# Sequence changes in a nanobody modelled against an archaeal HTH hxlR-type domain

## The starting design and how it sat

The target was an HTH hxlR-type domain-containing protein from Archaea; domains of this family are winged helix-turn-helix DNA-binding modules. The binder was a nanobody of 124 residues, and both chains are numbered sequentially from their first residue. All structures and binding changes described here were judged by a structure prediction model from the interfaces it built; none was measured in the laboratory.

Target sequence: MTKEQSEECHLLHSAWNDLTKVWTLPVIHALSLKQPARFNELKRRIQNISATSLAERLNELDQRKVVERKVYPETPPRVEYALTKKGMELSEILGGLADWVMKWDKPSNNTPRANDEKVRAAVRSK

Starting nanobody sequence: QVQLVESGGGLVQAGGSLRLSCAASGRTFSIPIMGWFRQAPGKEREFVAAISWLGRRIYYADSVKGRFTISRDNAKNTVYLQMNSLKPEDTAVYYCAAGGDVFYLRSEASYDYWGQGTQVTVSS

In silico complex, binder last:
């Protein structure tokens, strides 16, 4: 294994380990739904996530430059989160995962999912 | 807040072409998905085409596939719909939409922002 191949292997393993942590992909998806977003808006979009877990995931994603934290000078300061360009590319890859799921796992009768539109709208507005 | 303004609609003979444009303005973060929907008189609004931020995921309604082409210019925050080989059944108000649900590009619920619409009329 060349030095370059060893470094690439480590980089991929590090990214894999971070991206497969519980809540990481849901946080990226929740940000893509409507950004910028405040902490409590994100928490409401992700069923059953604790405040501690959300804070940890956001900090980790910020360190990897997938998410950016913006502080606006108000009283009190307003803090918002958004996907970086790196995060936007990753969210598009997540969309490809959804395509893969639908290709292989969608029931053969293809029943319309009209109720999903109402549920997603209700969850996103909360 | 994002404001969407469509342009390029009008009257065209069957077999003709039109290019719709939709400029997004206002603040501020990149828009994960953009799309076009249309509503003919007396019908429900229907999906026409959608495109992801990188343009790697593109969807068309079956009725327009092969005739319409969606594209976007992220530097201008603009989405386009090139409509070729137009038919009278393409007559509708065309709406530009922008949103973030990268899982469901064809669903109206995935789009938070909507334009006022532009009329496209295709005569025989």
């Amino acid at each position: 294994m060349t030095k370059e191949q060893s470094e690439e292997c480590h980089l991929l393993h590090s990214a894999w380990n971070d991206l497969t942590k519980v809540w990481t992909l849901p946080v990226i998806h929740a940000l893509s739904l409507k950004q910028p977003a405040r902490f409590n808006e994100l928490k409401r979009r992700i069923q059953n996530i604790s405040a501690t877990s959300l804070a940890e995931r956001l900090n980790e994603l910020d360190q990897r430059k997938v998410v950016e934290r913006k502080v606006y000078p108000e009283t009190p300061p307003r803090v918002e989160y958004a996907l970086t360009k790196k995060g936007m590319e990753l969210s598009e890859i997540l969309g490809g995962l959804a395509d893969w799921v639908m290709k292989w796992d969608k029931p053969s009768n293809n029943t319309p999912r009209a109720n999903d539109e109402k549920v997603r709208a209700a969850v996103r507005s909360k | 807040q994002v404001q969407l303004v469509e342009s390029g609609g009008g009257l065209v003979q069957a077999g003709g072409s039109l290019r719709l444009s939709c400029a997004a303005s206002g603040r501020t973060f990149s828009i994960p998905i953009m799309g076009w929907f249309r509503q003919a008189p007396g019908k429900e609004r229907e999906f026409v085409a959608a495109i992801s931020w990188l343009g790697r995921r593109i969807y068309y309604a079956d009725s327009v596939k092969g005739r319409f082409t969606i594209s976007r210019d992220n530097a201008k925050n603009t989405v386009y719909l090139q409509m070729n080989s137009l038919k009278p059944e393409d007559t509708a108000v065309y709406y530009c939409a922008a949103g973030g649900d990268v899982f469901y590009l064809r669903s109206e619920a995935s789009y938070d922002y909507w334009g006022q619409g532009t009329q496209v009329t295709v005569s025989s």

In the starting model, all three binder loops touched the target. In CDR1, Phe29 lay against target Gln35, Pro36, Lys70 and Ala82, while Ser30 and Pro32 rested on target Met88. In CDR2, Ser52, Trp53, Leu54 and Arg56 gathered around target Glu92, and Arg57 formed a salt bridge with target Asp99. In CDR3, Phe103 sat among target His29, Leu94, Gly95 and Ala98, and Asp101 and Asp112 faced target arginines.

## Valine 102 to histidine, serine 107 to glutamine, serine 110 to aspartate, tyrosine 111 to aspartate

The first mutant changed four CDR3 residues of the starting design: valine 102 to histidine, serine 107 to glutamine, and serine 110 and tyrosine 111 to aspartate. Val102 had rested on target Gly95, and Ser107 had hydrogen-bonded to target Glu117 and Arg120. Ser110 and Tyr111 had only grazed target Arg120 and Arg124. The mutant is expected to be a much weaker binder, and the starting design was kept. The model settled on no reliable placement, so there were no new contacts to read. New acids near arginines might have been expected to help, so charge alone does not explain the loss.

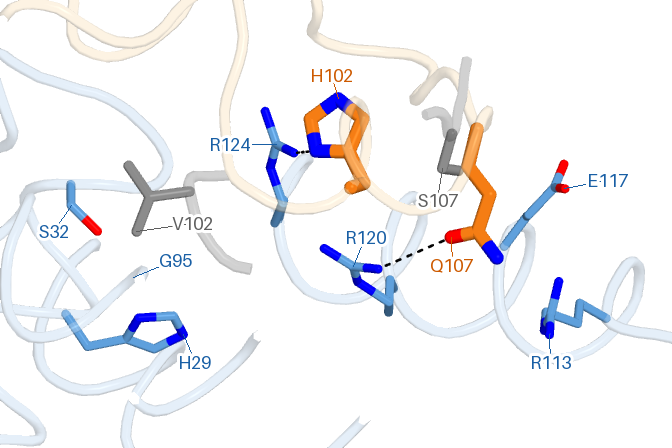
Serine 107 to glutamine and valine 102 to histidine, with target residues including Gly95, Glu117 and Arg120; old side chains are gray, new ones orange and target residues blue. In every panel, a dashed line is a polar contact in that particular model; some don't hold up in repeat predictions, and the text doesn't count them.

## Isoleucine 31 to tyrosine, glycine 55 to asparagine, tyrosine 59 to lysine, phenylalanine 103 to serine

This mutant combined isoleucine 31 to tyrosine in CDR1, glycine 55 to asparagine and tyrosine 59 to lysine in CDR2, and phenylalanine 103 to serine in CDR3. Ile31 had lightly touched target Met88 and Gly55 target Glu92; Tyr59 had hydrogen-bonded to target Asp99. Phe103 had filled the space around target His29, Leu94, Gly95 and Ala98. The mutant came out far behind in the prediction, leaving the working design unchanged. Its binding mode was left unresolved. Serine is too small and polar to replace the aromatic packing of Phe103, which may have contributed, but the four mutations cannot be separated.

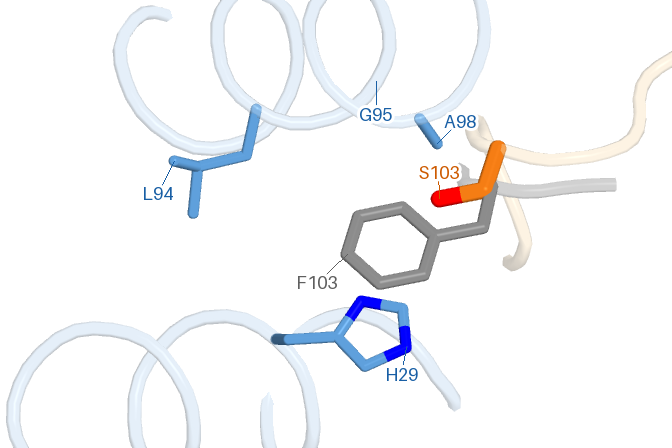
Phenylalanine 103 to serine, with target residues His29, Leu94, Gly95 and Ala98.

## Tyrosine 59 to histidine

Here tyrosine 59 to histidine was made alone. Tyr59, in CDR2, had hydrogen-bonded to target Asp99. The mutation is predicted to be tolerated, with essentially no change in binding, and the working design stayed as it was. His59 hydrogen-bonded to the same aspartate, which probably explains why the two residues were interchangeable.

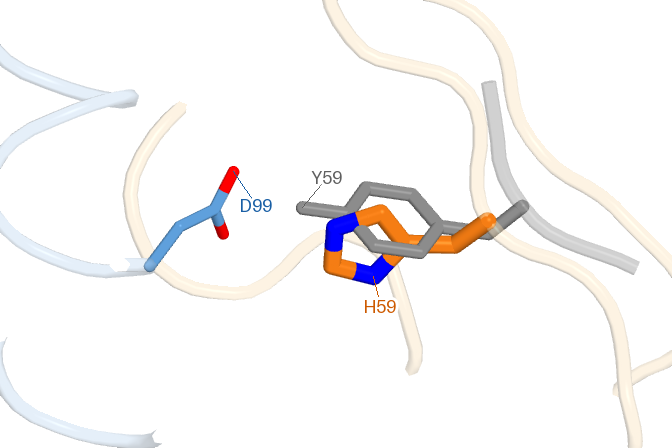
Tyrosine 59 to histidine, with target residue Asp99.

## Phenylalanine 29 to leucine, tryptophan 53 to tyrosine, serine 110 to glycine, aspartate 112 to glycine

The next mutant carried phenylalanine 29 to leucine, tryptophan 53 to tyrosine, serine 110 to glycine and aspartate 112 to glycine. Phe29 had covered target Gln35, Pro36, Lys70 and Ala82. Trp53 had lain on target Lys85 and Met88, with a backbone hydrogen bond to Glu92. Ser110 had made only slight contact with target Arg120 and Arg124, and Asp112 had formed a salt bridge with Arg124.

The mutant is a poorer predicted binder and was not carried forward. Leu29, Gly110 and Gly112 had no lasting target contact, and Tyr53 kept only Met88. Hydrogen bonds from Ser107 and Ala109 also disappeared, although Pro32 gained contact with target Ser32. Lost aromatic surface and lost charge pairing are both plausible causes, and the group does not distinguish them.

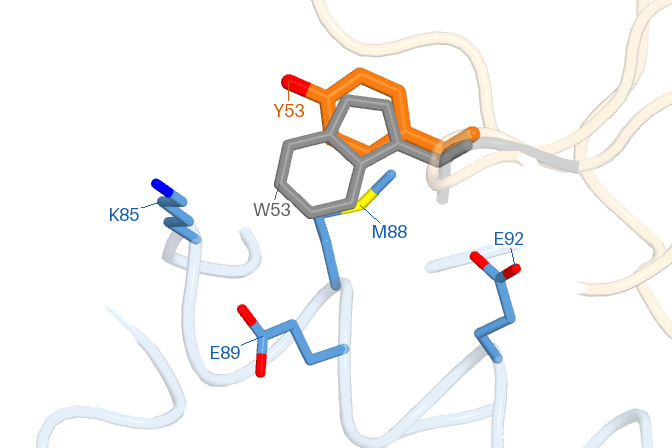
Tryptophan 53 to tyrosine, with target residues Lys85, Met88, Glu89 and Glu92.

## Isoleucine 31 to lysine

Isoleucine 31 to lysine was tested by itself. Ile31, in CDR1, had touched target Met88 only lightly. Even so, the mutation is predicted to be severely damaging, and the working design kept isoleucine. No dependable arrangement emerged from the model. A likely reason is that lysine put a charge where a greasy side chain had been.

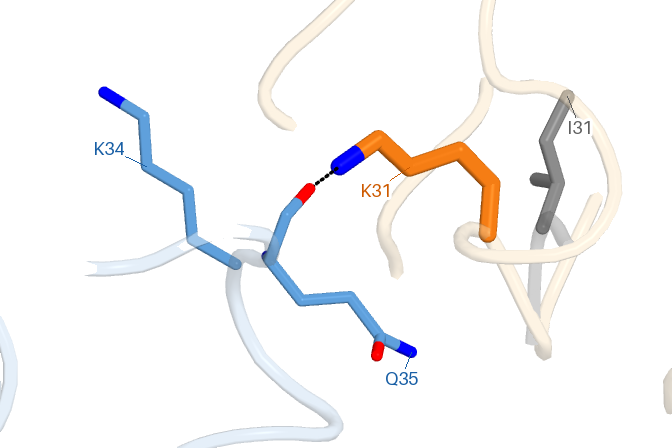
Isoleucine 31 to lysine, with target residues Lys34 and Gln35.

## Glycine 55 to threonine, aspartate 101 to methionine, serine 107 to glutamate, aspartate 112 to proline

Four mutations were combined: glycine 55 to threonine in CDR2, and aspartate 101 to methionine, serine 107 to glutamate and aspartate 112 to proline in CDR3. Gly55 had skimmed target Glu92. Asp101 had hydrogen-bonded to target His29 and formed salt bridges with Arg120 and Arg124; Ser107 had hydrogen-bonded to Glu117 and Arg120, and Asp112 had paired with Arg124.

A much weaker binder is expected, so the starting design still stood. The interface could not be modelled with confidence. Methionine cannot replace the charge of Asp101, a possible part of the loss, but no single mutation can be blamed.

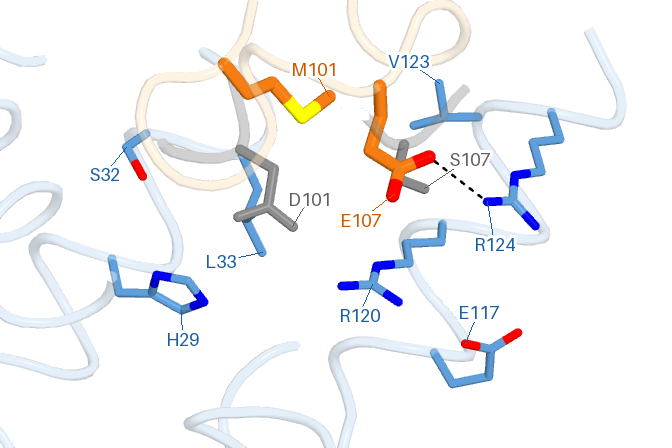
Aspartate 101 to methionine and serine 107 to glutamate, with target residues including His29, Glu117, Arg120 and Arg124.

## Serine 52 to asparagine, tyrosine 59 to histidine, valine 102 to phenylalanine, aspartate 112 to asparagine

This mutant joined serine 52 to asparagine and tyrosine 59 to histidine in CDR2 with valine 102 to phenylalanine and aspartate 112 to asparagine in CDR3. Ser52 had hydrogen-bonded to target Glu92, Tyr59 to Asp99, and Val102 had rested on Gly95. Asp112 had formed a salt bridge with target Arg124.

The combination came out ahead in the prediction, and all four mutations entered the working design. Phe102 now reached target His29, Ser32, Ser91, Leu94 and Gly95. Asn52 stayed against Glu92 and His59 kept its bond to Asp99, while Asn112 only brushed Leu33. Salt bridges to Arg120 and Arg124 were lost. The larger aromatic surface at position 102 probably helped, though the group does not prove it.

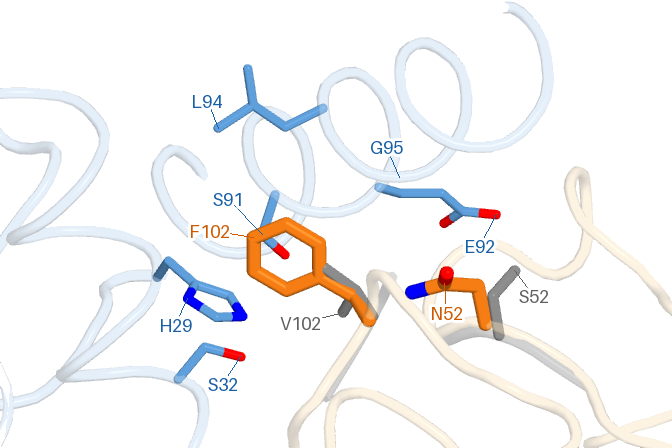
Valine 102 to phenylalanine and serine 52 to asparagine, with target residues His29, Ser32, Ser91, Glu92, Leu94 and Gly95.

## Tyrosine 113 to histidine

Tyrosine 113 to histidine changed a CDR3 residue that had no steady contact with the target. The mutation is predicted to be neutral, and tyrosine was retained. His113 likewise stayed clear of the target, which probably accounts for the small effect.

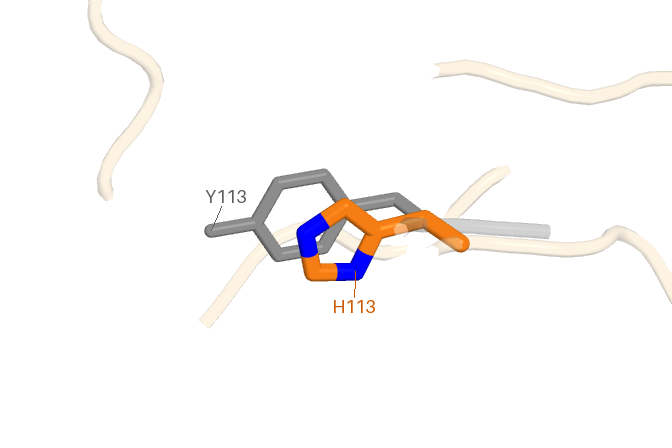
Tyrosine 113 to histidine, with no target residue close enough to be drawn.

## Phenylalanine 102 to leucine

Phenylalanine 102 to leucine was made alone in the working design, where Phe102 lay among target His29, Ser32, Ser91, Leu94 and Gly95. Leucine is expected to make a much weaker binder, and phenylalanine was kept. The mutant's contacts could not be assigned reliably. Leucine is greasy but smaller and not aromatic, so the ring itself probably matters here.

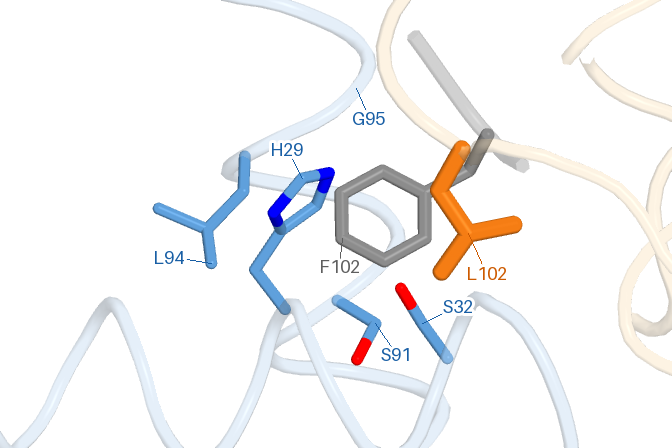
Phenylalanine 102 to leucine, with target residues His29, Ser32, Ser91, Leu94 and Gly95.

## Leucine 54 to serine

In CDR2, leucine 54 to serine replaced a side chain that lay along target Glu89 and Glu92, while its backbone hydrogen-bonded to Glu92. The mutant came out behind in the prediction, and leucine remained in the working design. Ser54 kept the backbone bond and added a side-chain hydrogen bond to Glu92. Yet the packing against Glu89 was gone, as were the backbone bonds from Arg56 and Arg57 to Glu92. The extra polar contact apparently did not repay the lost packing.

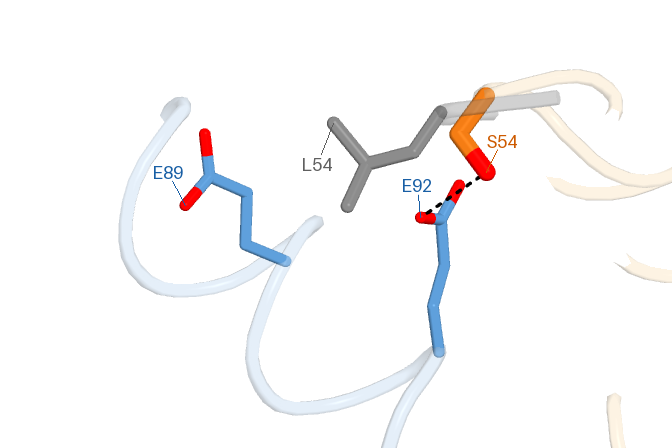
Leucine 54 to serine, with target residues Glu89 and Glu92.

## Glycine 55 to aspartate

Glycine 55 to aspartate was introduced singly, next to target Glu92, which Gly55 had scarcely contacted. It is predicted to be highly damaging, so glycine was retained. The model gave no trustworthy position for the mutant. Repulsion between the new acid and Glu92 is a likely contributor.

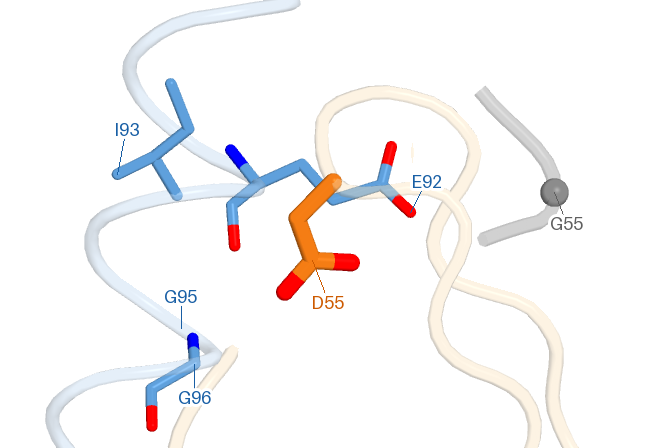
Glycine 55 to aspartate, with the mutant laid onto the earlier design's pose and target residues Glu92, Ile93, Gly95 and Gly96.

## Serine 107 to glycine

Serine 107 to glycine was tested in the working design, where Ser107 no longer held a steady target contact. The mutant is predicted to bind about equally well, and serine stayed. Gly107 made no steady contact either, consistent with a side chain that was contributing little.

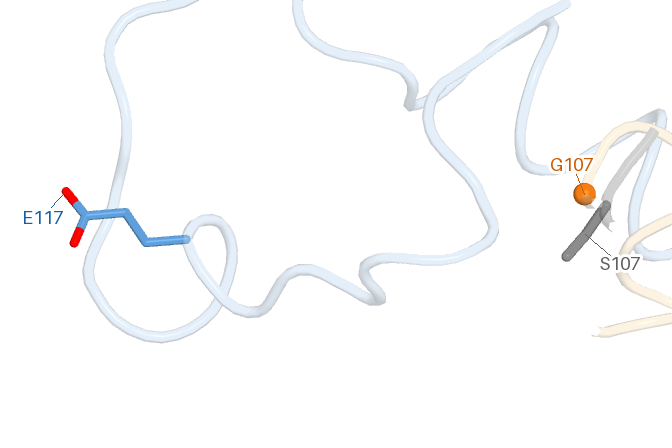
Serine 107 to glycine, with target residue Glu117.

## Serine 30 to lysine

Serine 30 to lysine altered CDR1, where Ser30 had touched target Met88 and its backbone had hydrogen-bonded to Gln35. The mutant is expected to be a stronger binder, and lysine 30 joined the working design. Lys30 lay against target Thr84, Lys85 and Met88, at the cost of Phe29's contact with Ala82. Its longer side chain probably helped by covering more of the target.

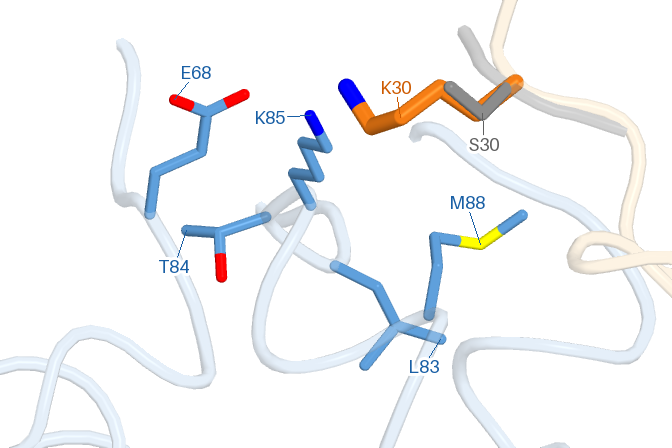
Serine 30 to lysine, with target residues Glu68, Leu83, Thr84, Lys85 and Met88.

## Proline 32 to aspartate

Proline 32 to aspartate was another single CDR1 mutation; Pro32 had rested on target Met88. It is predicted to be advantageous, and aspartate 32 was carried forward. Asp32 still touched Met88. Around it, Phe29 regained Ala82, Lys30 reached Gln35 and Asn52 hydrogen-bonded to Glu92, while Leu54 lost its backbone bond to Glu92. These mixed shifts do not clearly explain the gain.

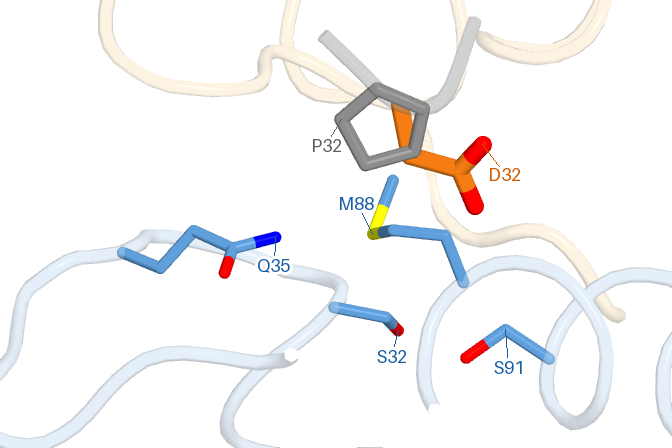
Proline 32 to aspartate, with target residues Ser32, Gln35, Met88 and Ser91.

## Arginine 56 to threonine

Arginine 56 to threonine removed a CDR2 side chain that, in the working design, formed a salt bridge with target Glu92. The mutant is a far poorer predicted binder, and arginine was kept. No firm contacts could be read from its model. Threonine has no charge to pair with Glu92, the most likely reason for the loss.

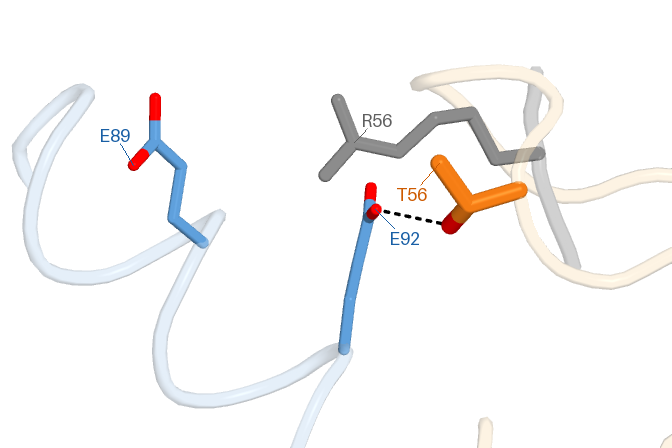
Arginine 56 to threonine, with target residues Glu89 and Glu92.

## Arginine 56 to serine, phenylalanine 102 to tyrosine, arginine 106 to tyrosine, alanine 109 to tyrosine

This mutant combined arginine 56 to serine with phenylalanine 102, arginine 106 and alanine 109 each to tyrosine. Arg56 had paired with target Glu92, and Phe102 had touched His29, Ser32, Ser91, Leu94 and Gly95. Arg106 and Ala109 had lacked steady target contacts.

The mutant fell far behind in the prediction and was set aside. Ser56 kept a hydrogen bond to Glu92 but not the salt bridge, and Tyr102 no longer met Ser32 or Ser91. Tyr109 gained contacts with target Asp116 and Arg120, while Tyr106 gained none. Loss of the charge at position 56 fits the result, but the other mutations may share in it.

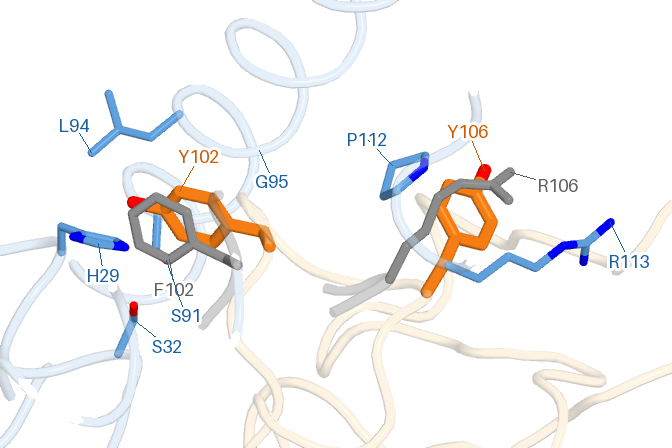
Phenylalanine 102 to tyrosine and arginine 106 to tyrosine, with target residues including His29, Ser91, Leu94 and Gly95.

## Aspartate 32 to glutamine

Finally, aspartate 32 to glutamine was tried alone, at the CDR1 position resting on target Met88. A much weaker binder is expected, and aspartate was retained. Gln32 still touched Met88, but nearby Arg27 lost its salt bridge with target Glu80 and Phe29 lost Ala82. The missing negative charge may be responsible, although the contacts do not show how.

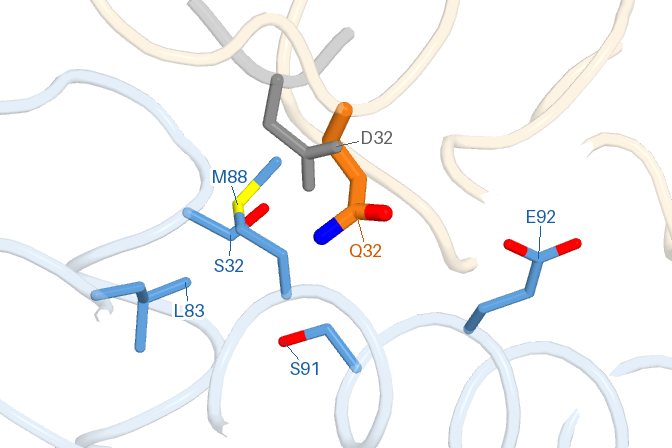
Aspartate 32 to glutamine, with target residues Ser32, Leu83, Met88, Ser91 and Glu92.

## The best design

The best design was therefore the starting nanobody with lysine 30, aspartate 32, asparagine 52, histidine 59, phenylalanine 102 and asparagine 112. It is predicted to be a far stronger binder than the start, with a confidently modelled interface. In this model, Lys30 also formed a salt bridge with target Glu68.

Final nanobody sequence: QVQLVESGGGLVQAGGSLRLSCAASGRTFKIDIMGWFRQAPGKEREFVAAINWLGRRIHYADSVKGRFTISRDNAKNTVYLQMNSLKPEDTAVYYCAAGGDFFYLRSEASYNYWGQGTQVTVSS

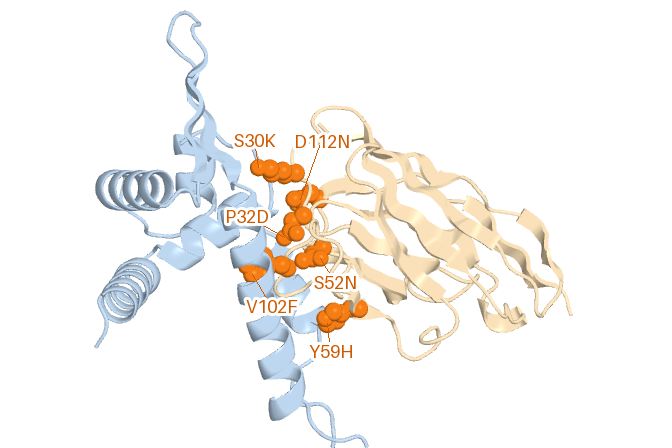
The whole final complex, with the target pale blue, the binder pale orange and the side chains that differ from the start shown as orange spheres.

## What this target wants from a binder

The predictions favor a binder that lies along the target helix running through Met88, Glu92, Gly95 and Asp99, and that matches greasy and acidic patches separately. At position 102, a phenylalanine among His29, Leu94 and Gly95 is the best-supported aromatic contact, since leucine alone was predicted to be far worse. Phe29, Trp53 and Phe103 also carry packing, but their replacements were tested only in groups.

The acidic residues call for positive or hydrogen-bonding partners. Arginine 56 suits Glu92, and its loss alone was costly in the prediction. Arginine 57 pairs with Asp99 but was never varied. Position 59 accepts tyrosine or histidine, both of which bond to Asp99. Leucine 54 is favored over serine, so greasy cover matters even beside glutamates.

In CDR1, lysine is favored at 30, isoleucine over lysine at 31, and aspartate over proline or glutamine at 32, though the reason at 32 remains unclear. Glycine 55 is best left alone: aspartate was damaging by itself, and asparagine and threonine appeared only in failing groups. Positions 107 and 113 offer little to gain from the single changes tried. The main things to avoid are new acids beside Glu92, loss of the arginine at 56, and shrinking the aromatic side chain at 102.